The binder, an antibody Fv, covers a mostly helical surface of an EthD domain-containing protein from Shimazuella alba, along with a few loop residues beside it.

Target sequence: MIKSVIIYKNVENSDAFKQFYLHEILPRVKNITGIIGINITNILQQIREDVIPSIRGVQFIIELYFESEQTMNEVAHTFECQELMTIMKNEAPGEVTSLLGRQNTYTNSRQKFLYAPRWDNE

Starting design: VH: QVQLVESGGGVVQPGRSLRLSCAASGFTFSKYHMHWVRQAPGKGLEWVALIFYIDGNTYYSDSVKGRFTISRDNSKNTLYLQLKSLRPDDTAVYYCVGFRLRYNERYFEHWGQGTLVTVSS VL: DIQMTQSPSSLSASIGDRVTITCRASRHVNIYVNWYQHKPGRAPKLLIYEASNLQAGVPSRFSGSGSGTDFTFTISSLQPEDFATYYCQQRYYIPFAFGGGTKVDIK

The predicted pose of the binder on its target:
């Protein structure tokens, strides 16, 4: 599984960011075939004070999931995805950077974990 | 009332330059993606260039890439197409087109009436 | 780049006939196909957006269907004002692309 990781830091108004996510990001993601899921993580706290300085002030992490690199590359050439990426970069409050990753999931065979991405805006 | 009015068409020699303008009124121009579509005599519609409303990113058909430049001025509600190194096969009516994607709402799209560019010696 | 193969290139039909036009995309374009009517000396007019949605103010005799690579446009009962050239357009991939057009003549 391939994912795009979008990291937001120094967000001036976190409530405005949550509204931006619900009204601008989530509806657009639902209209893009090939994005199989989306997660948003709200950072609660920085656990260790000796962290990499560049991650100070990280507040939100958005992850977009794709079945494969081929699917992600096809989606990236679409108008709908280009518009979404541009909006996420230029209309969100705060500083933004992004990373591309390959996700490997390992589960405890004795315990069931829920790893399904969510895009419900309720 | 919604209007898109193209201007700047005319007769020019091959290798010369021309600038097309498209004046917009009756809608929020700054919220619309804009593109140019052309139709050569006796031919179908051909997409030419696109400019995003959000960051002004531009995209071009292979037939015009490197020769044409799309731009916009939101303070004047005007879209531009700079045509350089013109060829006879650039002869066409050029249409200004604006569209807006409103998820959970209607799709909005507006067309101008076109301006004729003729490239001949 | 995506090619849109539109069929037929022309047709003649009588008032009241059902007219069907097809477009095939060279790659999967989801539902992102629009249909346009173009009359000489006028701007193209959007009839159908996103394969099947009727644009506001467009008569209900026009319809569209399809997804993926195969798309159909239908005029259920041809009217005198419907003689025109019709185009499909994909807007899923950049660059956008039009079909070659279908000229509809009234017999």
């Amino acid at each position: 599984m391939i994912k795009s990781v979008i990291i937001y830091k120094n967000v001036e108004n976190s409530d405005a960011f949550k509204q931006f996510y619900l009204h601008e990001i989530l509806p657009r993601v639902k209209n893009i075939t090939g994005i199989i899921g989306i997660n948003i993580t709200n950072i609660l706290q920085q656990i260790r004070e000796d962290v990499i300085p560049s991650i100070r002030g990280v507040q939100f992490i958005i992850e977009l999931y794709f079945e494969s690199e081929q699917t992600m590359n096809e989606v990236a050439h679409t108008f709908e995805c280009q518009e979404l990426m541009t909006i996420m970069k230029n209309e969100a409050p705060g500083e933004v950077t992004s990373l591309l990753g390959r996700q490997n999931t390992y589960t405890n065979s004795r315990q069931k974990f829920l790893y399904a991405p969510r895009w419900d805006n309720e | 009332q919604v209007q898109l009015v193209e201007s700047g068409g005319g007769v020019v020699q091959p290798g010369r330059s021309l600038r097309l303008s498209c004046a917009a009124s009756g809608f929020t121009f700054s919220k619309y993606h804009m593109h140019w579509v052309r139709q050569a005599p006796g031919k179908g519609l051909e997409w030419v260039a696109l400019i995003f409303y959000i960051d002004g990113n531009t995209y071009y058909s292979d037939s015009v890439k490197g020769r044409f430049t799309i731009s916009r001025d939101n303070s004047k509600n005007t879209l531009y197409l700079q045509l350089k190194s013109l060829r006879p096969d650039d002869t066409a009516v050029y249409y200004c087109v604006g569209f807006r994607l409103r998820y959970n709402e209607r799709y909005f799209e507006h067309w101008g009436q076109g301006t004729l560019v003729t490239v001949s010696s | 780049d995506i090619q849109m193969t539109q069929s037929p290139s022309s047709l003649s039909a009588s008032i009241g006939d059902r007219v069907t036009i097809t477009c095939r995309a060279s790659r999967h374009v989801n539902i992102y196909v629009n249909w346009y009517q173009h009359k000489p000396g006028r701007a193209p007019k959007l009839l159908i957006y996103e394969a099947s949605n009727l644009q506001a103010g467009v008569p209900s005799r026009f319809s569209g269907s399809g997804s993926g690579t195969d798309f159909t446009f239908t005029i259920s009962s041809l009217q005198p004002e419907d003689f025109a050239t019709y185009y499909c357009q994909q807007r899923y991939y950049i660059p956008f692309a039009f079909g070659g057009g279908t000229k509809v003549d009234i017999k």

Binder residues are marked VH or VL and numbered sequentially along each chain, and unmarked residues belong to the target. At the start, the VH loops lie over F79, Q82, E83 and T86, while the VL loops meet N31, T33 and H77 through E80. Every structure and binding effect here is computed, and none is measured. Each variant is built on, and compared with, the best design so far, called the working design.

## VH position 99

VH F99, in CDR-H3, packs against F79. What happens with VH F99K?

Predicted affinity is about the same, and the working design stays. The lysine makes no lasting contact with the target. Several other binder side chains surround F79, which may make this ring dispensable.

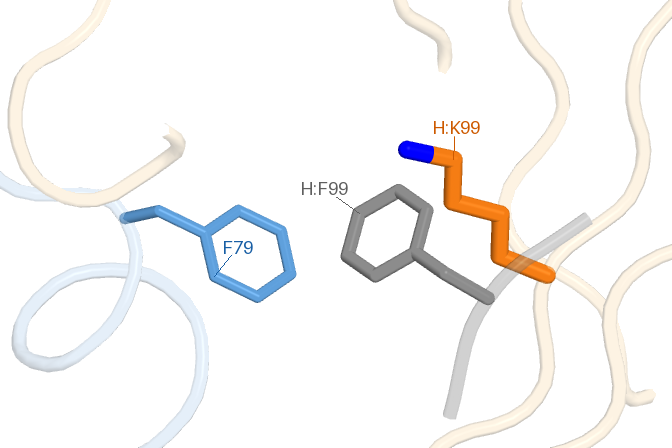
VH F99K beside F79, with the old side chain in gray, the new one in orange and the target in blue. In every panel, a dashed line is a polar contact in that particular model; the description keeps to bonds found in a majority of the models.

## VL position 32

VL Y32, in CDR-L1, hydrogen-bonds to the backbone of N31 and rests against E80. What does VL Y32F do?

Predicted affinity increases, and this becomes the working design. The phenylalanine packs against both N31 and E80, and VH R102 now lies against R28 despite their like charges. The ring may simply sit better without a hydroxyl to accommodate.

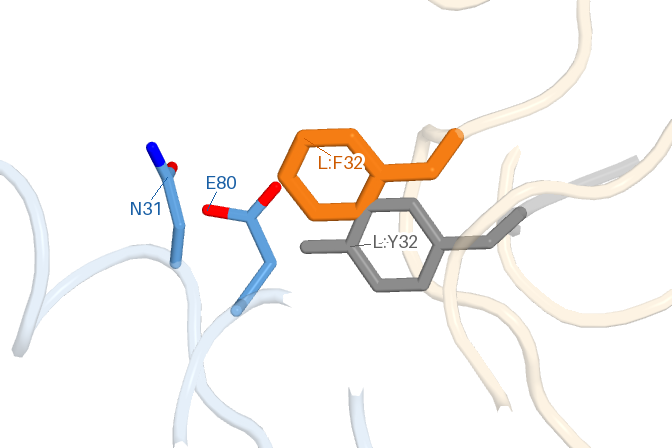
VL Y32F with N31 and E80.

## VH 33 and VL 32

VH H33, in CDR-H1, touches F79 and hydrogen-bonds to E83, while VL F32 contacts N31 and E80. How does VH H33L fare together with VL F32Y?

The modelled interaction gets much weaker, and the pair is dropped. No reliable bound arrangement emerges. Because restoring the tyrosine leaves the starting design with only VH H33L, suspicion falls on the leucine, which cannot hydrogen-bond to the carboxylate of E83.

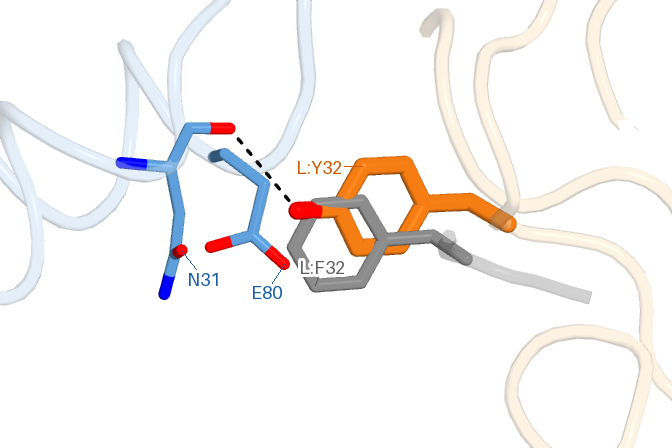
VL F32Y with N31 and E80.

## VH 52 and VL 30

VH F52, in CDR-H2, spans F79, Q82, E83 and T86. VL N30 hydrogen-bonds to T33 and the backbone of N31. What follows from VH F52S plus VL N30L?

Predicted affinity is far lower, so neither is kept. The binder's placement becomes uncertain. One change removes a broad ring and the other a hydrogen-bonding amide, and either or both could be responsible.

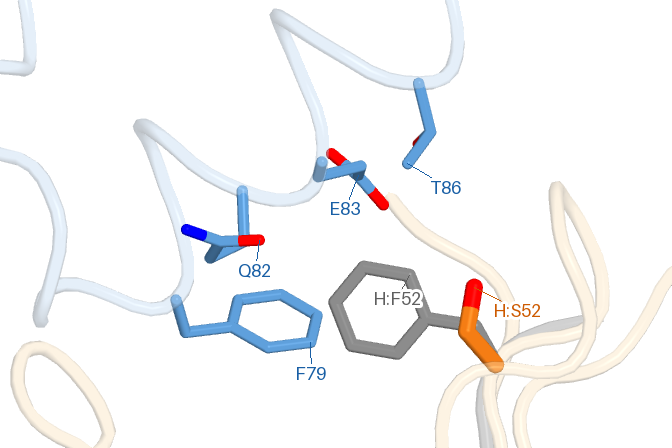
VH F52S with F79, Q82, E83 and T86, the variant laid onto the earlier design's pose.

## Leucine at VH 99

What if VH F99L replaces the ring that touches F79 with a branched side chain?

Predicted affinity holds roughly level, leaving the working design as it is. Leucine still contacts F79. VH R102 gains salt bridges to E24 and E91, while VH F52 loses E83 and VH D55 loses T86. These shifts may offset one another.

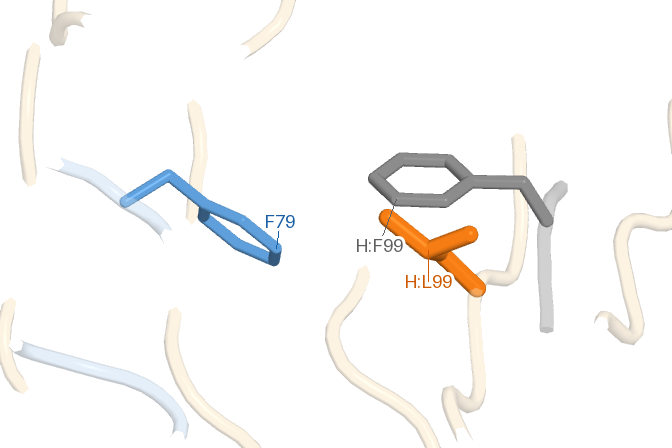
VH F99L with F79.

## VL 92 and VL 96

In CDR-L3, VL Y92 packs against T78 and E80, hydrogen-bonds to the T33 backbone and pairs its own backbone with that of F79. VL F96 leans on F79. What comes of VL Y92W with VL F96H?

Predicted affinity decreases sharply, and both are discarded. There is no trustworthy model of the complex. Tryptophan may be too bulky, or histidine too polar beside F79, but the two effects cannot be separated.

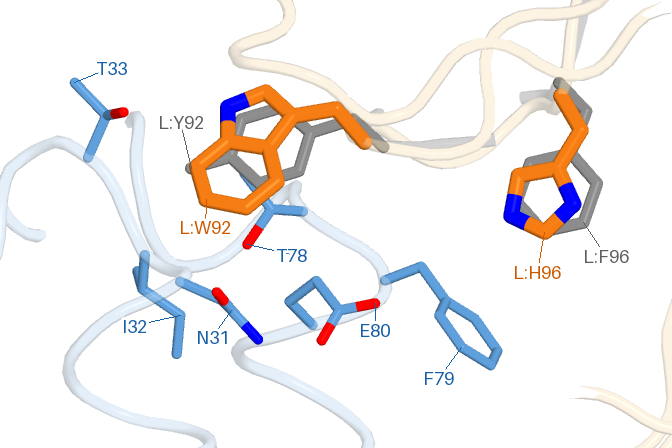
VL Y92W and VL F96H with N31, I32, T33, T78, F79 and E80, the variant laid onto the earlier design's pose.

## VH position 52

What does VH F52V do to a position that covers F79, Q82, E83 and T86?

The modelled interaction gets weaker, so phenylalanine stays. Valine only grazes F79, and other contacts go too, including VH D55 with T86 and the hydrogen bond from VH Y59 to Q82. A small side chain probably cannot cover this stretch of helix.

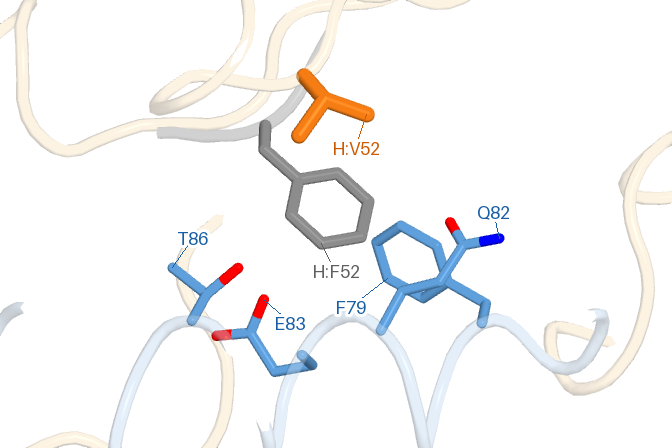
VH F52V with F79, Q82, E83 and T86.

## VL position 91

VL R91, in CDR-L3, forms a salt bridge with E80. What is the effect of VL R91K?

Predicted affinity is lower, and arginine is retained. Lysine keeps the charge but makes no bridge and only brushes F79. VL N30 also loses its bond to the N31 backbone. Arginine's longer reach and broad, flat end may fit this spot better.

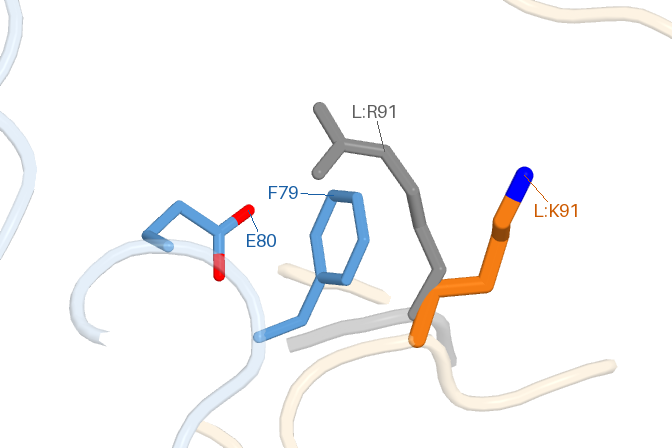
VL R91K with F79 and E80.

## VL position 92

VL Y92 touches T33, T78, F79 and E80. How does VL Y92K alone compare?

There is a large decrease in predicted affinity, and the change is set aside. Lysine preserves the T78 contact and the backbone bond with F79, but loses T33 and E80 and forms no salt bridge. These losses may contribute, though the contacts alone do not establish the cause.

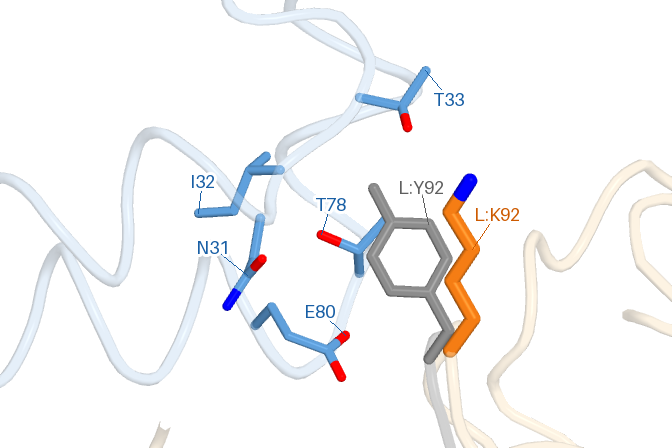
VL Y92K with N31, I32, T33, T78 and E80.

## Isoleucine at VL 32

VL F32 lies against N31 and E80. What happens with VL F32I?

Predicted affinity decreases, so the ring remains. Isoleucine has no consistent target contact, and both VL R91 and VL Y92 lose touch with E80. The position seems to need the reach and flat face of a ring, beyond hydrophobicity alone.

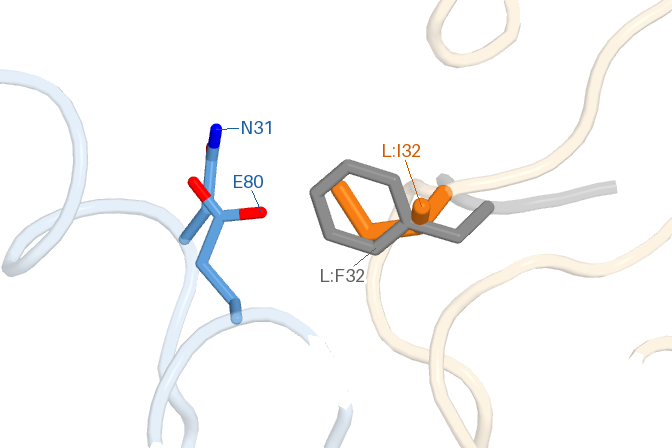
VL F32I with N31 and E80.

## VH position 101

VH L101, in CDR-H3, packs against F79. What does VH L101E bring?

The modelled interaction is weaker, and the working design is unchanged. The new carboxylate sits close to E80 and E83, and the salt bridge from VL R91 to E80 disappears. Repulsion between like charges is the likely reason.

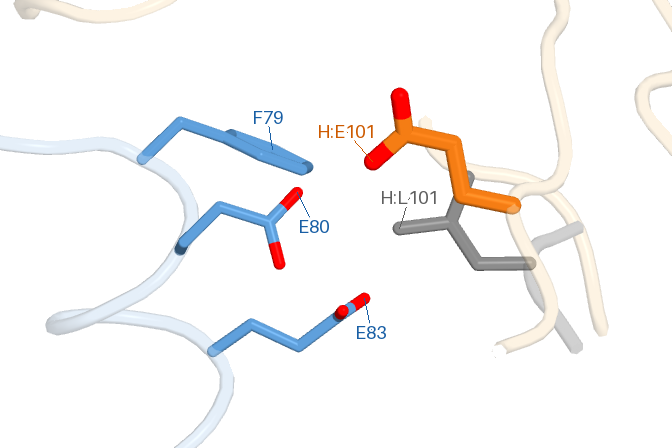
VH L101E with F79, E80 and E83.

## Tyrosine at VH 99

VH F99Y adds a hydroxyl to a ring that contacts F79. What difference does it make?

Predicted affinity barely moves, and the change is not adopted. Tyrosine keeps the F79 contact, while VH L101 trades its own for a backbone hydrogen bond to R28. With lysine, leucine and tyrosine all tolerated, this position appears undemanding.

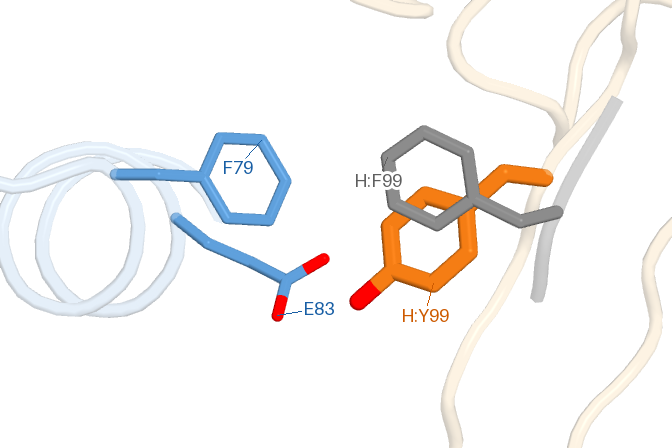
VH F99Y with F79 and E83.

## VL 92 and VL 93

VL Y92 contacts T33, T78, F79 and E80, and VL Y93 rests on H77 and T78. How do VL Y92D and VL Y93V fare together?

Predicted affinity is essentially unchanged, and both tyrosines stay. Aspartate keeps T78 and the backbone bond with F79, while valine only skims H77 and T78. Aspartate gives up the same contacts as lysine did, so those losses do not explain lysine's result. Charge or the accompanying valine could matter.

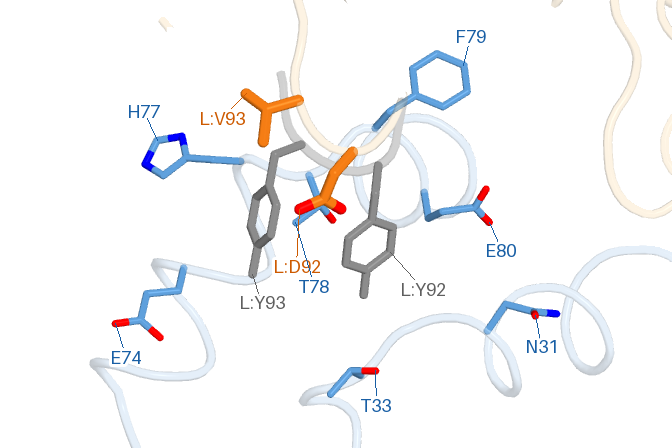
VL Y92D and VL Y93V with N31, T33, E74, H77, T78, F79 and E80.

## VH 54 and VL 94

VH I54, in CDR-H2, packs against T86, I87 and N90. VL I94, in CDR-L3, touches F79 and shares a backbone hydrogen bond with H77. What results from VH I54T with VL I94Y?

Predicted affinity is much higher, and both enter the working design. Threonine packs against and hydrogen-bonds to T86, and its backbone bonds to N90. Tyrosine covers F79 and Q82 and hydrogen-bonds to Q82. Both plausibly suit the polar side chains of this helix, but neither can be credited alone. The gain comes despite losing the VL R91 salt bridge with E80.

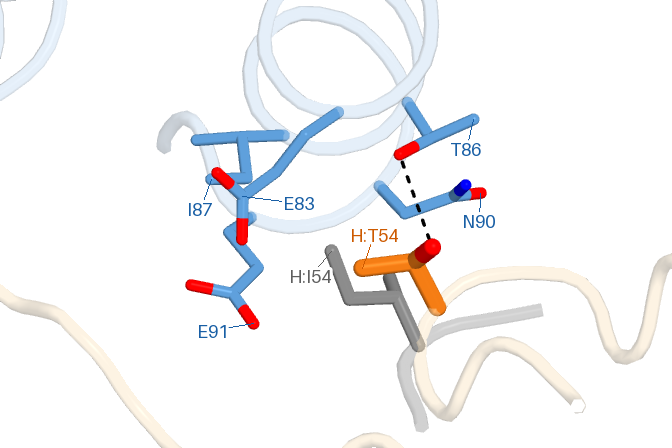
VH I54T with E83, T86, I87, N90 and E91.

## Threonine at VH 101

VH L101 now meets the target only through a backbone hydrogen bond to R28. What does VH L101T do?

The modelled interaction gets stronger, and the change is carried forward. Threonine hydrogen-bonds to R28 and E83 and packs against F79 and E83, while VH K31 gains a salt bridge with E91. A small, neutral hydroxyl can both donate and accept hydrogen bonds, which probably suits a spot between opposite charges.

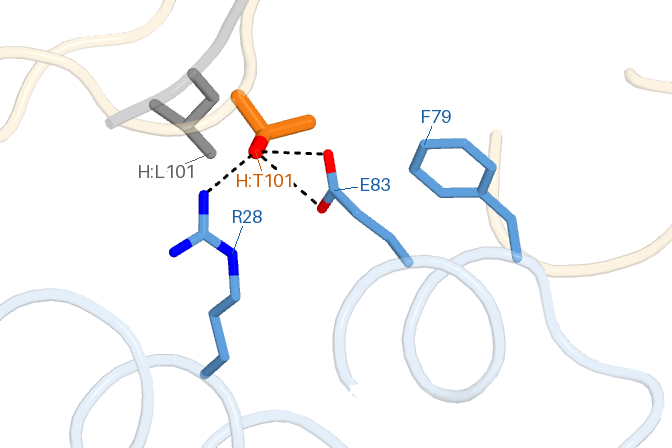
VH L101T with R28, F79 and E83.

## What does this target want from a binder?

The best design combines VL Y32F, VH I54T, VL I94Y and VH L101T. Its predicted affinity is far higher than at the start, and its interface is modelled with confidence.

Final design: VH: QVQLVESGGGVVQPGRSLRLSCAASGFTFSKYHMHWVRQAPGKGLEWVALIFYTDGNTYYSDSVKGRFTISRDNSKNTLYLQLKSLRPDDTAVYYCVGFRTRYNERYFEHWGQGTLVTVSS VL: DIQMTQSPSSLSASIGDRVTITCRASRHVNIFVNWYQHKPGRAPKLLIYEASNLQAGVPSRFSGSGSGTDFTFTISSLQPEDFATYYCQQRYYYPFAFGGGTKVDIK

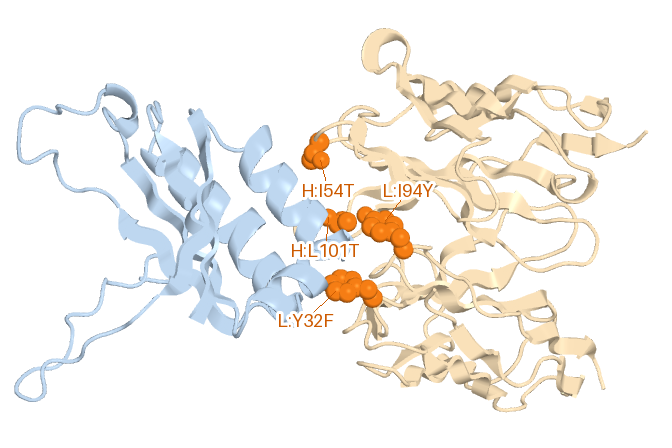
The whole final complex, with the target in pale blue, the binder in pale orange and side chains that differ from the start as orange spheres.

The predictions favor enclosing F79 with largely aromatic and hydrophobic side chains, including VH H33, VH L50, VH F52, VL Y94 and VL F96. They prefer a broad ring at VH 52 and phenylalanine at VL 32, while VH 99 accepts varied side chains.

Around that core, they favor polar partners: VH H33 and VH T101 for E83, and arginine over lysine at VL 91 beside E80. VH T54 and VL Y94, supported only as a pair, add hydrogen bonds to T86, N90 and Q82. The backbone of VL 92 pairs with that of F79.

The predictions argue against smaller aliphatic side chains at VH 52 or VL 32, leucine at VH 33, lysine at VL 92, and a negative charge at VH 101 next to E80 and E83. They also disfavor VH F52S with VL N30L, and VL Y92W with VL F96H, each as a pair.